The target is a YkgJ family cysteine cluster protein from Azospirillum.

Target sequence: MGEAKRQTGRTKRIVVGTCSGCTLCCVVPAIEEFQKPPFSHCLQICDAGCAIHRAEERPEVCSGFRCRYIQAHEYGSDERHILPHPLQAGAYAFEPLDSGLMVLCVDPARPYAWKETSLVPFLATFVEAGFTLHIVDRGYNFPLRTLDHLGEIVARDYVEGARLMGKPPNIPGYIGSVRDV

Starting minibinder sequence: MSIAEKIIEKLEKIIEKIEEKGGSAKMEVEELEPEDEDEPSEVIEVMLKDKNGRIKFVEFFFIRKDERVSALPFSFSSGEDVLEFLDEKLKKL

A model of the two together, with the target as the first chain:
């Protein structure tokens, strides 16, 4: 077993600024072309990520997508200094084009992990700037525009609350575009 | 005092006022190792909560060695504009 020599000992599988084998954006969205439901395994996932990443038949929802973490590192923005890697955070964020929205897509296997990371203050700055947030988690989409509501989402399991209230799941069909489900 | 020290000092006064009202705050300062002069050398994160635990203010300040400052999500023309912004926030407390 290799031992960490510095900050990378527990995160040695992550290369800063790269996907590092993260497939969260392959699991979370629905993909109509494959009849893939949201929050389900995509059959194109392989050891290195998406097996059809550069293939001509790849769905439009998948092509060209970059989560906010990857985008920040590719553009060299200051955000790269505060955004956690999605494998560490259990979630990824992105801004749909021309929308005024910021979307957080939560890993259904680790639904609470992001709440202990710098994603919370990061998302809060977008609420302060007037963005609408969408927290997409385990079959639900929680739109919000206030810091109070963000704080309530962070402090509680809103998915379990919605289930107890008998509310049906409400997942948009895609996380990387503005198309409806 | 450096612009970073001035920002921290004003944030400490804001935090003190929030805590007097029963709120809480977290401020983290992280030193970075920039590859060139255009990259920040220091990040300041602050989050303020009221007495009910509700988030009331969040900001990140990215400070460069030549004392230029950027922030999330708002833009400031200078470090002096950041200090003025913080003074205005303190007055409203």
């Amino acid at each position: 077993m290799g031992e960490a020599k510095r900050q990378t000992g527990r995160t040695k599988r992550i290369v800063v600024g790269t996907c590092s084998g993260c497939t969260l954006c392959c699991v979370v969205p629905a993909i109509e072309e494959f009849q893939k439901p949201p929050f389900s395994h995509c059959l194109q996932i392989c050891d290195a990520g998406c097996a059809i990443h550069r293939a001509e038949e790849r769905p439009e929802v998948c092509s060209g997508f970059r989560c906010r973490y990857i985008q920040a590192h590719e553009y060299g923005s200051d955000e790269r200094h505060i955004l956690p890697h999605p494998l560490q955070a259990g979630a990824y964020a992105f801004e749909p084009l021309d929308s005024g929205l910021m979307v957080l897509c939560v890993d259904p296997a680790r639904p609470y992990a992001w709440k202990e990371t710098s994603l919370v203050p990061f998302l809060a700055t977008f609420v302060e700037a007037g963005f609408t947030l969408h927290i997409v988690d385990r079959g639900y989409n929680f739109p919000l525009r206030t810091l109070d509501h963000l704080g309530e989402i962070v402090a509680r399991d809103y998915v379990e609350g919605a289930r107890l209230m008998g509310k049906p799941p409400n997942i948009p069909g895609y996380i990387g575009s503005v198309r409806d489900v | 005092m450096s612009i970073a020290e001035k920002i921290i000092e004003k944030l400490e006064k804001i935090i003190e006022k929030i805590e007097e009202k029963g709120g809480s705050a977290k401020m983290e300062v992280e030193e970075l190792e920039p590859e060139d002069e255009d990259e920040p050398s220091e990040v300041i994160e602050v989050m303020l909560k009221d007495k009910n635990g509700r988030i009331k203010f969040v900001e990140f300040f990215f400070i460069r060695k030549d004392e230029r400052v950027s922030a999330l999500p708002f833009s400031f023309s200078s470090g002096e504009d950041v200090l003025e912004f913080l003074d205005e926030k303190l007055k409203k407390l």

All structures and outcomes here come from structure prediction, not from measurement.

## Round 1

The swaps are M47Y+V58R+F60V+R64N, all in binder strands. M47 touches target P121, V58 covers target P121, A124 and T125, and F60 sits among target I82, P121, F122 and T125. R64 forms a salt bridge with target D78.

The predicted interaction loses much of its strength against the parent sequence, here the starting design. No reliable complex emerges. Burying a charge, shrinking an aromatic and breaking an ion pair could each contribute.

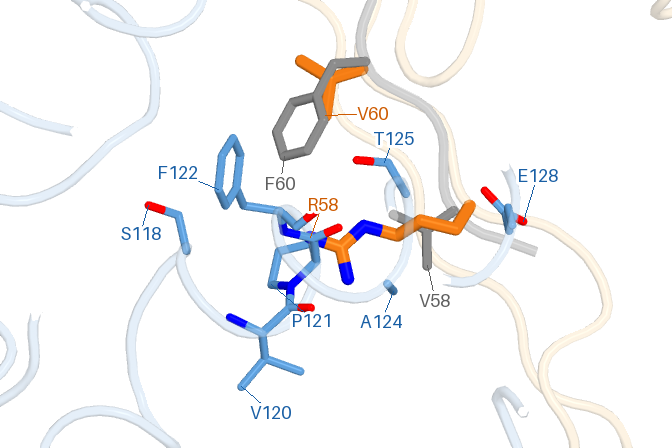
V58R+F60V laid onto the earlier pose near target P121, F122 and T125, with old side chains gray, new ones orange and target residues blue. In every panel, a dashed line is a polar contact in that particular model; the text follows the consensus of the predictions, so the two can differ.

## Round 2

P40T+F62K changes a loop proline resting against target H81 and a strand phenylalanine lying over target D78 and I82.

The model suggests far looser binding and gives no dependable placement. Lysine might pair with D78 but probably covers I82 poorly, while threonine may relax the loop.

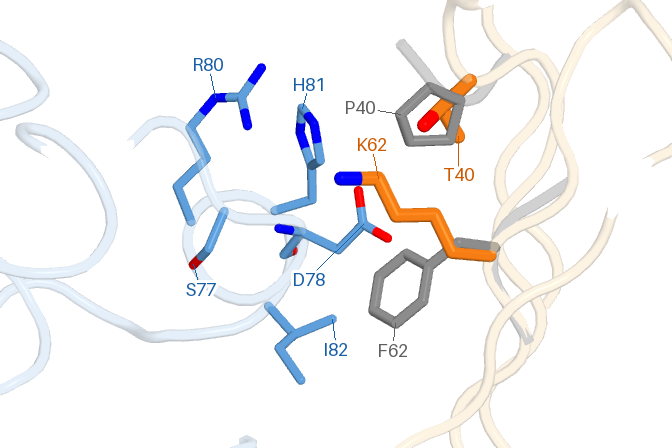
F62K+P40T on the earlier pose, near target D78, H81 and I82.

## Round 3

In L32F+V58E+R64F+P73M, the outgoing L32 touches target H81, and P73 touches target T125 and A129. V58 and R64 hold their round 1 contacts.

This binder is predicted to bind far more weakly, and its position is uncertain. Plausible costs include an acid near target E128 and a lost partner for target D78.

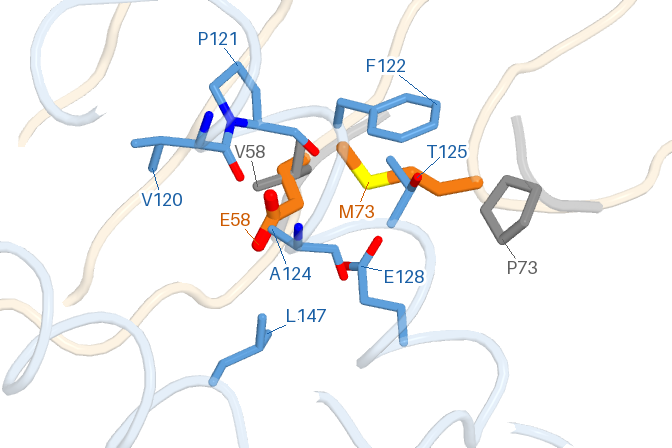
V58E+P73M on the earlier pose, near target A124, T125 and E128.

## Round 4

F60S+F74M replaces the ring beside target I82 and F122, along with a loop phenylalanine touching target A129.

The variant is expected to fall far short of the parent sequence. No convincing complex forms, perhaps because small, polar serine leaves a hydrophobic patch uncovered, though F74M may share the cost.

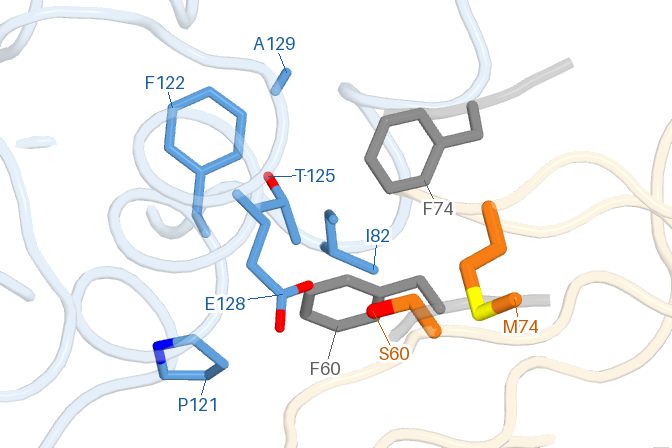
F60S+F74M with target I82, F122, T125 and A129.

## Round 5

R54K+V58F alters a loop arginine that grazes target D148 and the valine whose backbone hydrogen-bonds to target E128.

With these installed, the binder is predicted to be greatly inferior, with no settled pose. Lysine preserves the charge, so suspicion falls on the bulky ring, which may crowd the target helix.

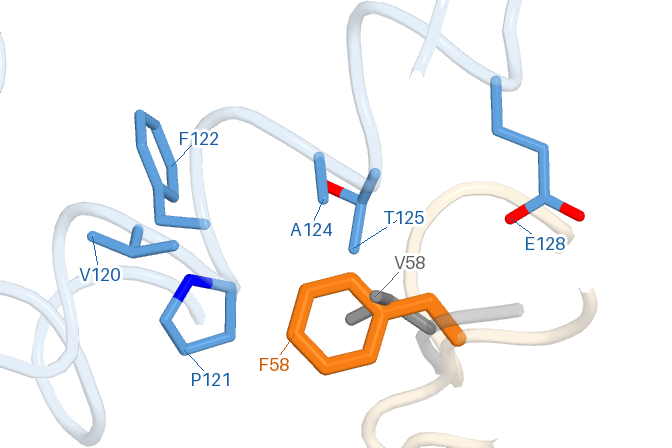
V58F beside target P121, A124, T125 and E128.

## Round 6

E45F+V58H changes two strand residues that both lie against target P121.

The computed interaction loses a great deal of strength, and the binder cannot be placed reliably. Two new rings may be too much for this closely fitted surface.

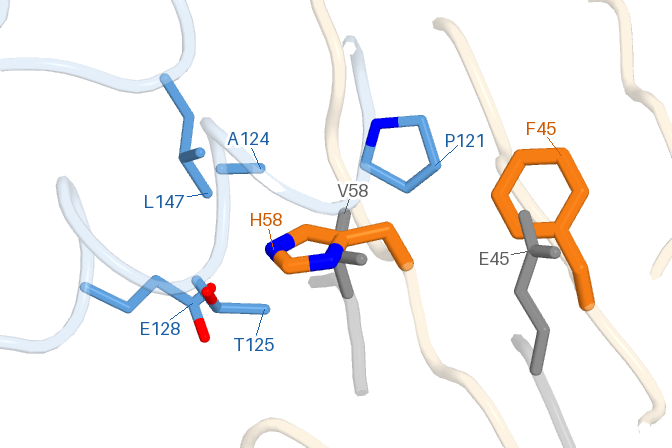
V58H+E45F near target P121, A124 and T125.

## Round 7

In E30L+M47V, the original E30 has no lasting target contact, while M47 leans on target P121.

The modeled complex suggests tighter binding, and this variant becomes the parent sequence. L30 brushes target H81, V47 touches P121 only lightly, and binder P73 gains contact with target E128. These small changes do not clearly explain the gain, although valine generally suits a strand.

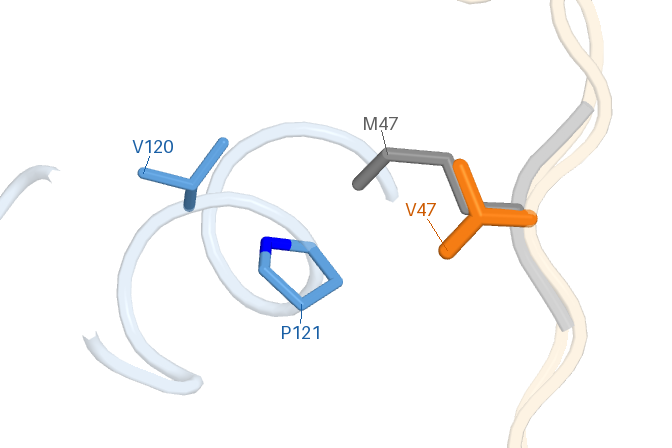
M47V beside target V120 and P121.

## Round 8

K49R+F60M changes a strand lysine without a steady partner and the phenylalanine spanning target I82 and F122.

Predicted binding is far weaker than for the parent sequence, and no trustworthy pose appears. Methionine is hydrophobic but flexible, so if F60M is responsible, the site probably needs the ring's broad, rigid shape.

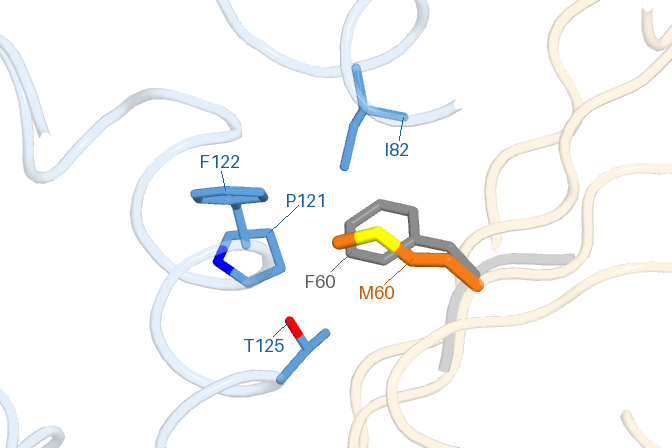
F60M among target I82, P121, F122 and T125.

## Round 9

The swaps are E19K+L32H+V43S+F60A. Helical E19 has no stable target contact, L32 meets target H81, V43 skims target H81 and I82, and F60 reaches from target I82 to T125.

The variant is expected to trail the parent sequence by a wide margin, with its placement unresolved. Three swaps remove nonpolar surface around the same target helix, a likely combined cost.

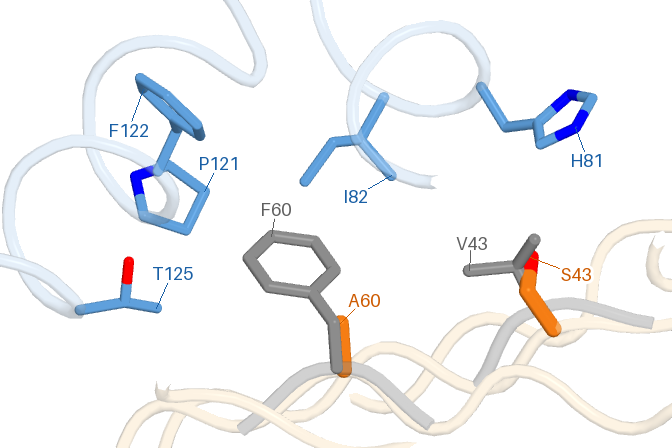
F60A+V43S on the earlier pose, near target H81, I82 and F122.

## Round 10

R54K now comes alone. In the current parent sequence, R54 lies against target D148 and forms salt bridges with it and target E152.

The model predicts a superior binder, and the swap is carried forward. K54 keeps the E152 bridge as the binder repositions. Lysine suits this acidic patch, but the contacts do not explain its advantage over arginine. The result points to V58F as the problem in round 5.

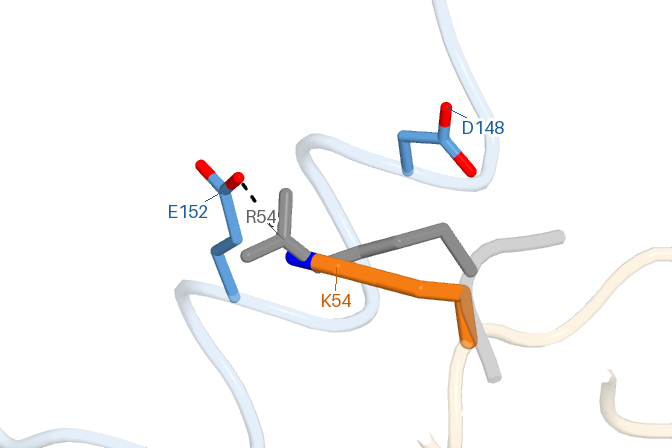
R54K with target D148 and E152.

## Round 11

V58M replaces the valine seated against target P121, A124 and T125.

The predicted interaction loses strength sharply, leaving no credible pose. This single swap shows that hydrophobicity is not enough here. Every replacement tried is larger than valine and lacks its beta branch, suggesting a need for a compact, strand-favoring residue.

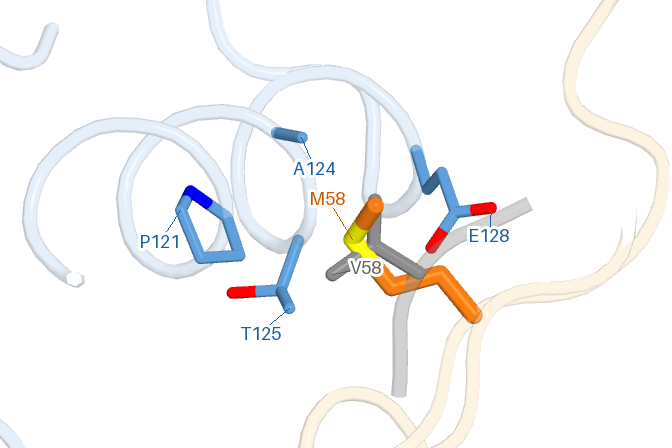
V58M against target P121, A124, T125 and E128.

## Round 12

In I14M+E33D+E59A+D66N, helical I14 and loop residues E33 and D66 have no steady target contacts. E59, on a strand, sits near the like charge of target E128.

The modeled complex suggests tighter binding, making this the parent sequence. No new side chain contacts the target consistently. Elsewhere, binder L30 meets target R13, E45 hydrogen-bonds to target S118, and V47 settles against target P121. Binder K56 loses a salt bridge to target D148, and V58 its backbone hydrogen bond to E128. Relief of repulsion by E59A is plausible, but no variant isolates it.

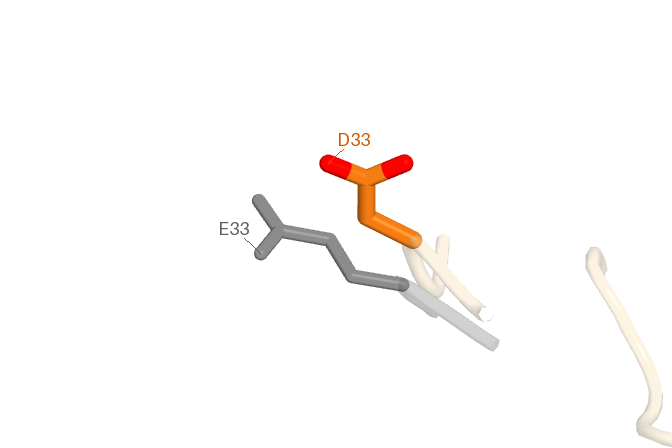
E33D with the old binder laid onto the new pose and no target residue close enough to draw.

## Round 13

P73E replaces a loop proline touching target T125 and E128.

This binder is predicted to bind far more weakly. It sits differently, with E73 against target F126 and A129 but close to acidic target E79. Binder L72 gains contact with target E79 and I82, while L30 leaves target R13. Charge repulsion and lost loop rigidity are likely causes.

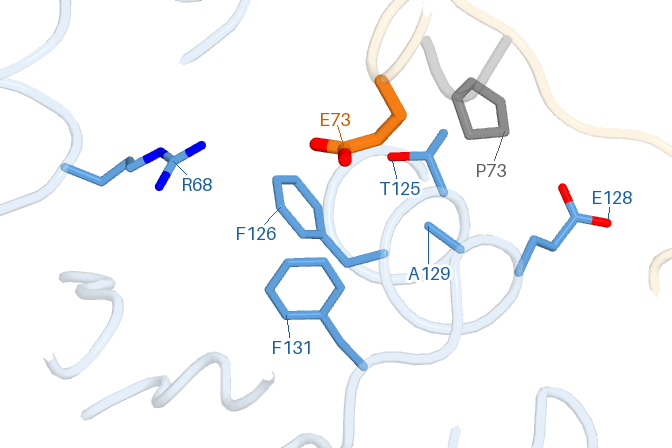
P73E near target T125, F126, E128 and A129.

## Round 14

K49R alone changes a lysine with no lasting target contact.

The variant is expected to roughly equal the parent sequence, which stays in place. R49 just reaches target V120, and binder L30 loses target R13. Such tolerance suggests that F60M drives the predicted loss in round 8.

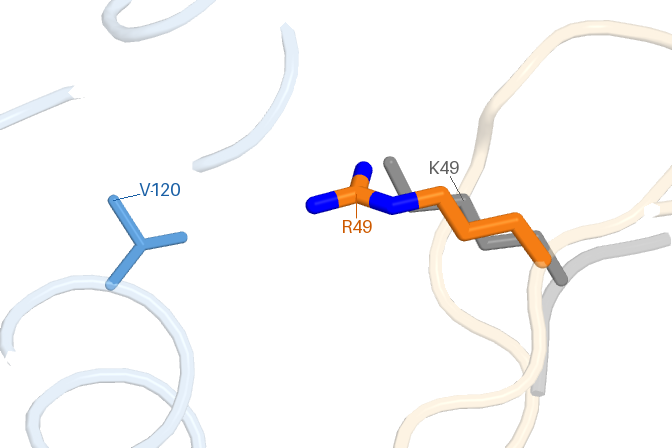
K49R near target V120.

## Round 15

The swaps are E28D+E31Y+L32R+F62L. E28 grazes target Q7, G9 and T11, while E31 makes a salt bridge to target R10 and a backbone hydrogen bond to target T11. L32 touches target H81, and F62 covers target D78 and I82.

The predicted result is a greatly inferior binder in an altered position. D28, Y31 and R32 hold no steady contacts, and L62 trades I82 for H81. Binder L30 loses target R13, and L72 moves from target T125 to I82. The first strand seems to disengage, perhaps because it loses an acid and gains an arginine beside a basic target segment.

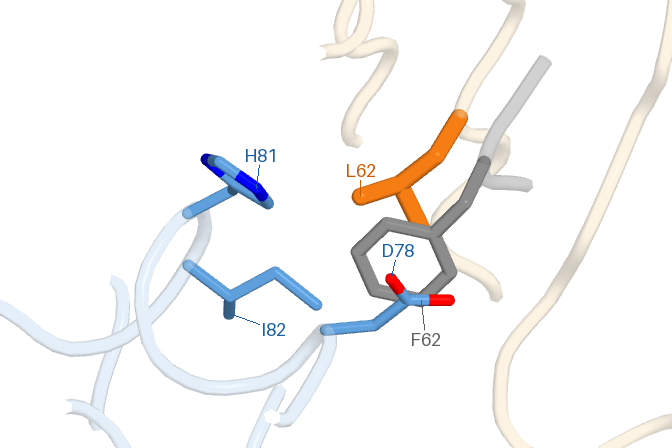
F62L with target D78, H81 and I82.

## What the target wants

The best design comes from round 12. It carries I14M+E30L+E33D+M47V+R54K+E59A+D66N and is predicted to bind far better than the start, with a confidently modeled interface.

Final sequence: MSIAEKIIEKLEKMIEKIEEKGGSAKMEVLELDPEDEDEPSEVIEVVLKDKNGKIKFVAFFFIRKNERVSALPFSFSSGEDVLEFLDEKLKKL

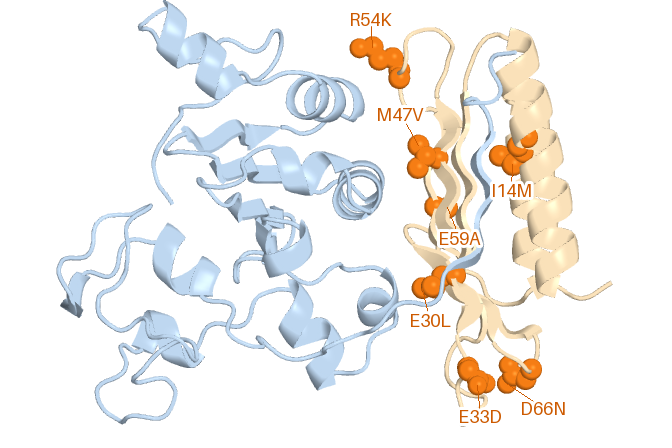
The final complex, with the target pale blue, the binder pale orange and side chains that differ from the start as orange spheres.

The predictions favor a closely fitted nonpolar center: compact V58 against target P121, A124 and T125, and aromatic F60 between target I82 and F122. Around it, binder F62 covers target I82, L32 and P40 meet target H81, and L72 and rigid P73 rest on target T125.

In the final model, binder A25, M27, V29 and E31 pair through their backbones with the target stretch from K5 to T11. Complementary charges line the rim: binder E19, E31 and E39 face target R6, R10 and R80, while binder R64 and K54 face target D78 and D148. Most of these roles are not tested singly.

The predictions argue against enlarging position 58, removing the ring at 60, or placing an acid at 73 near target E79 and E128. The modeled gains come from changes around the edges that leave this center intact.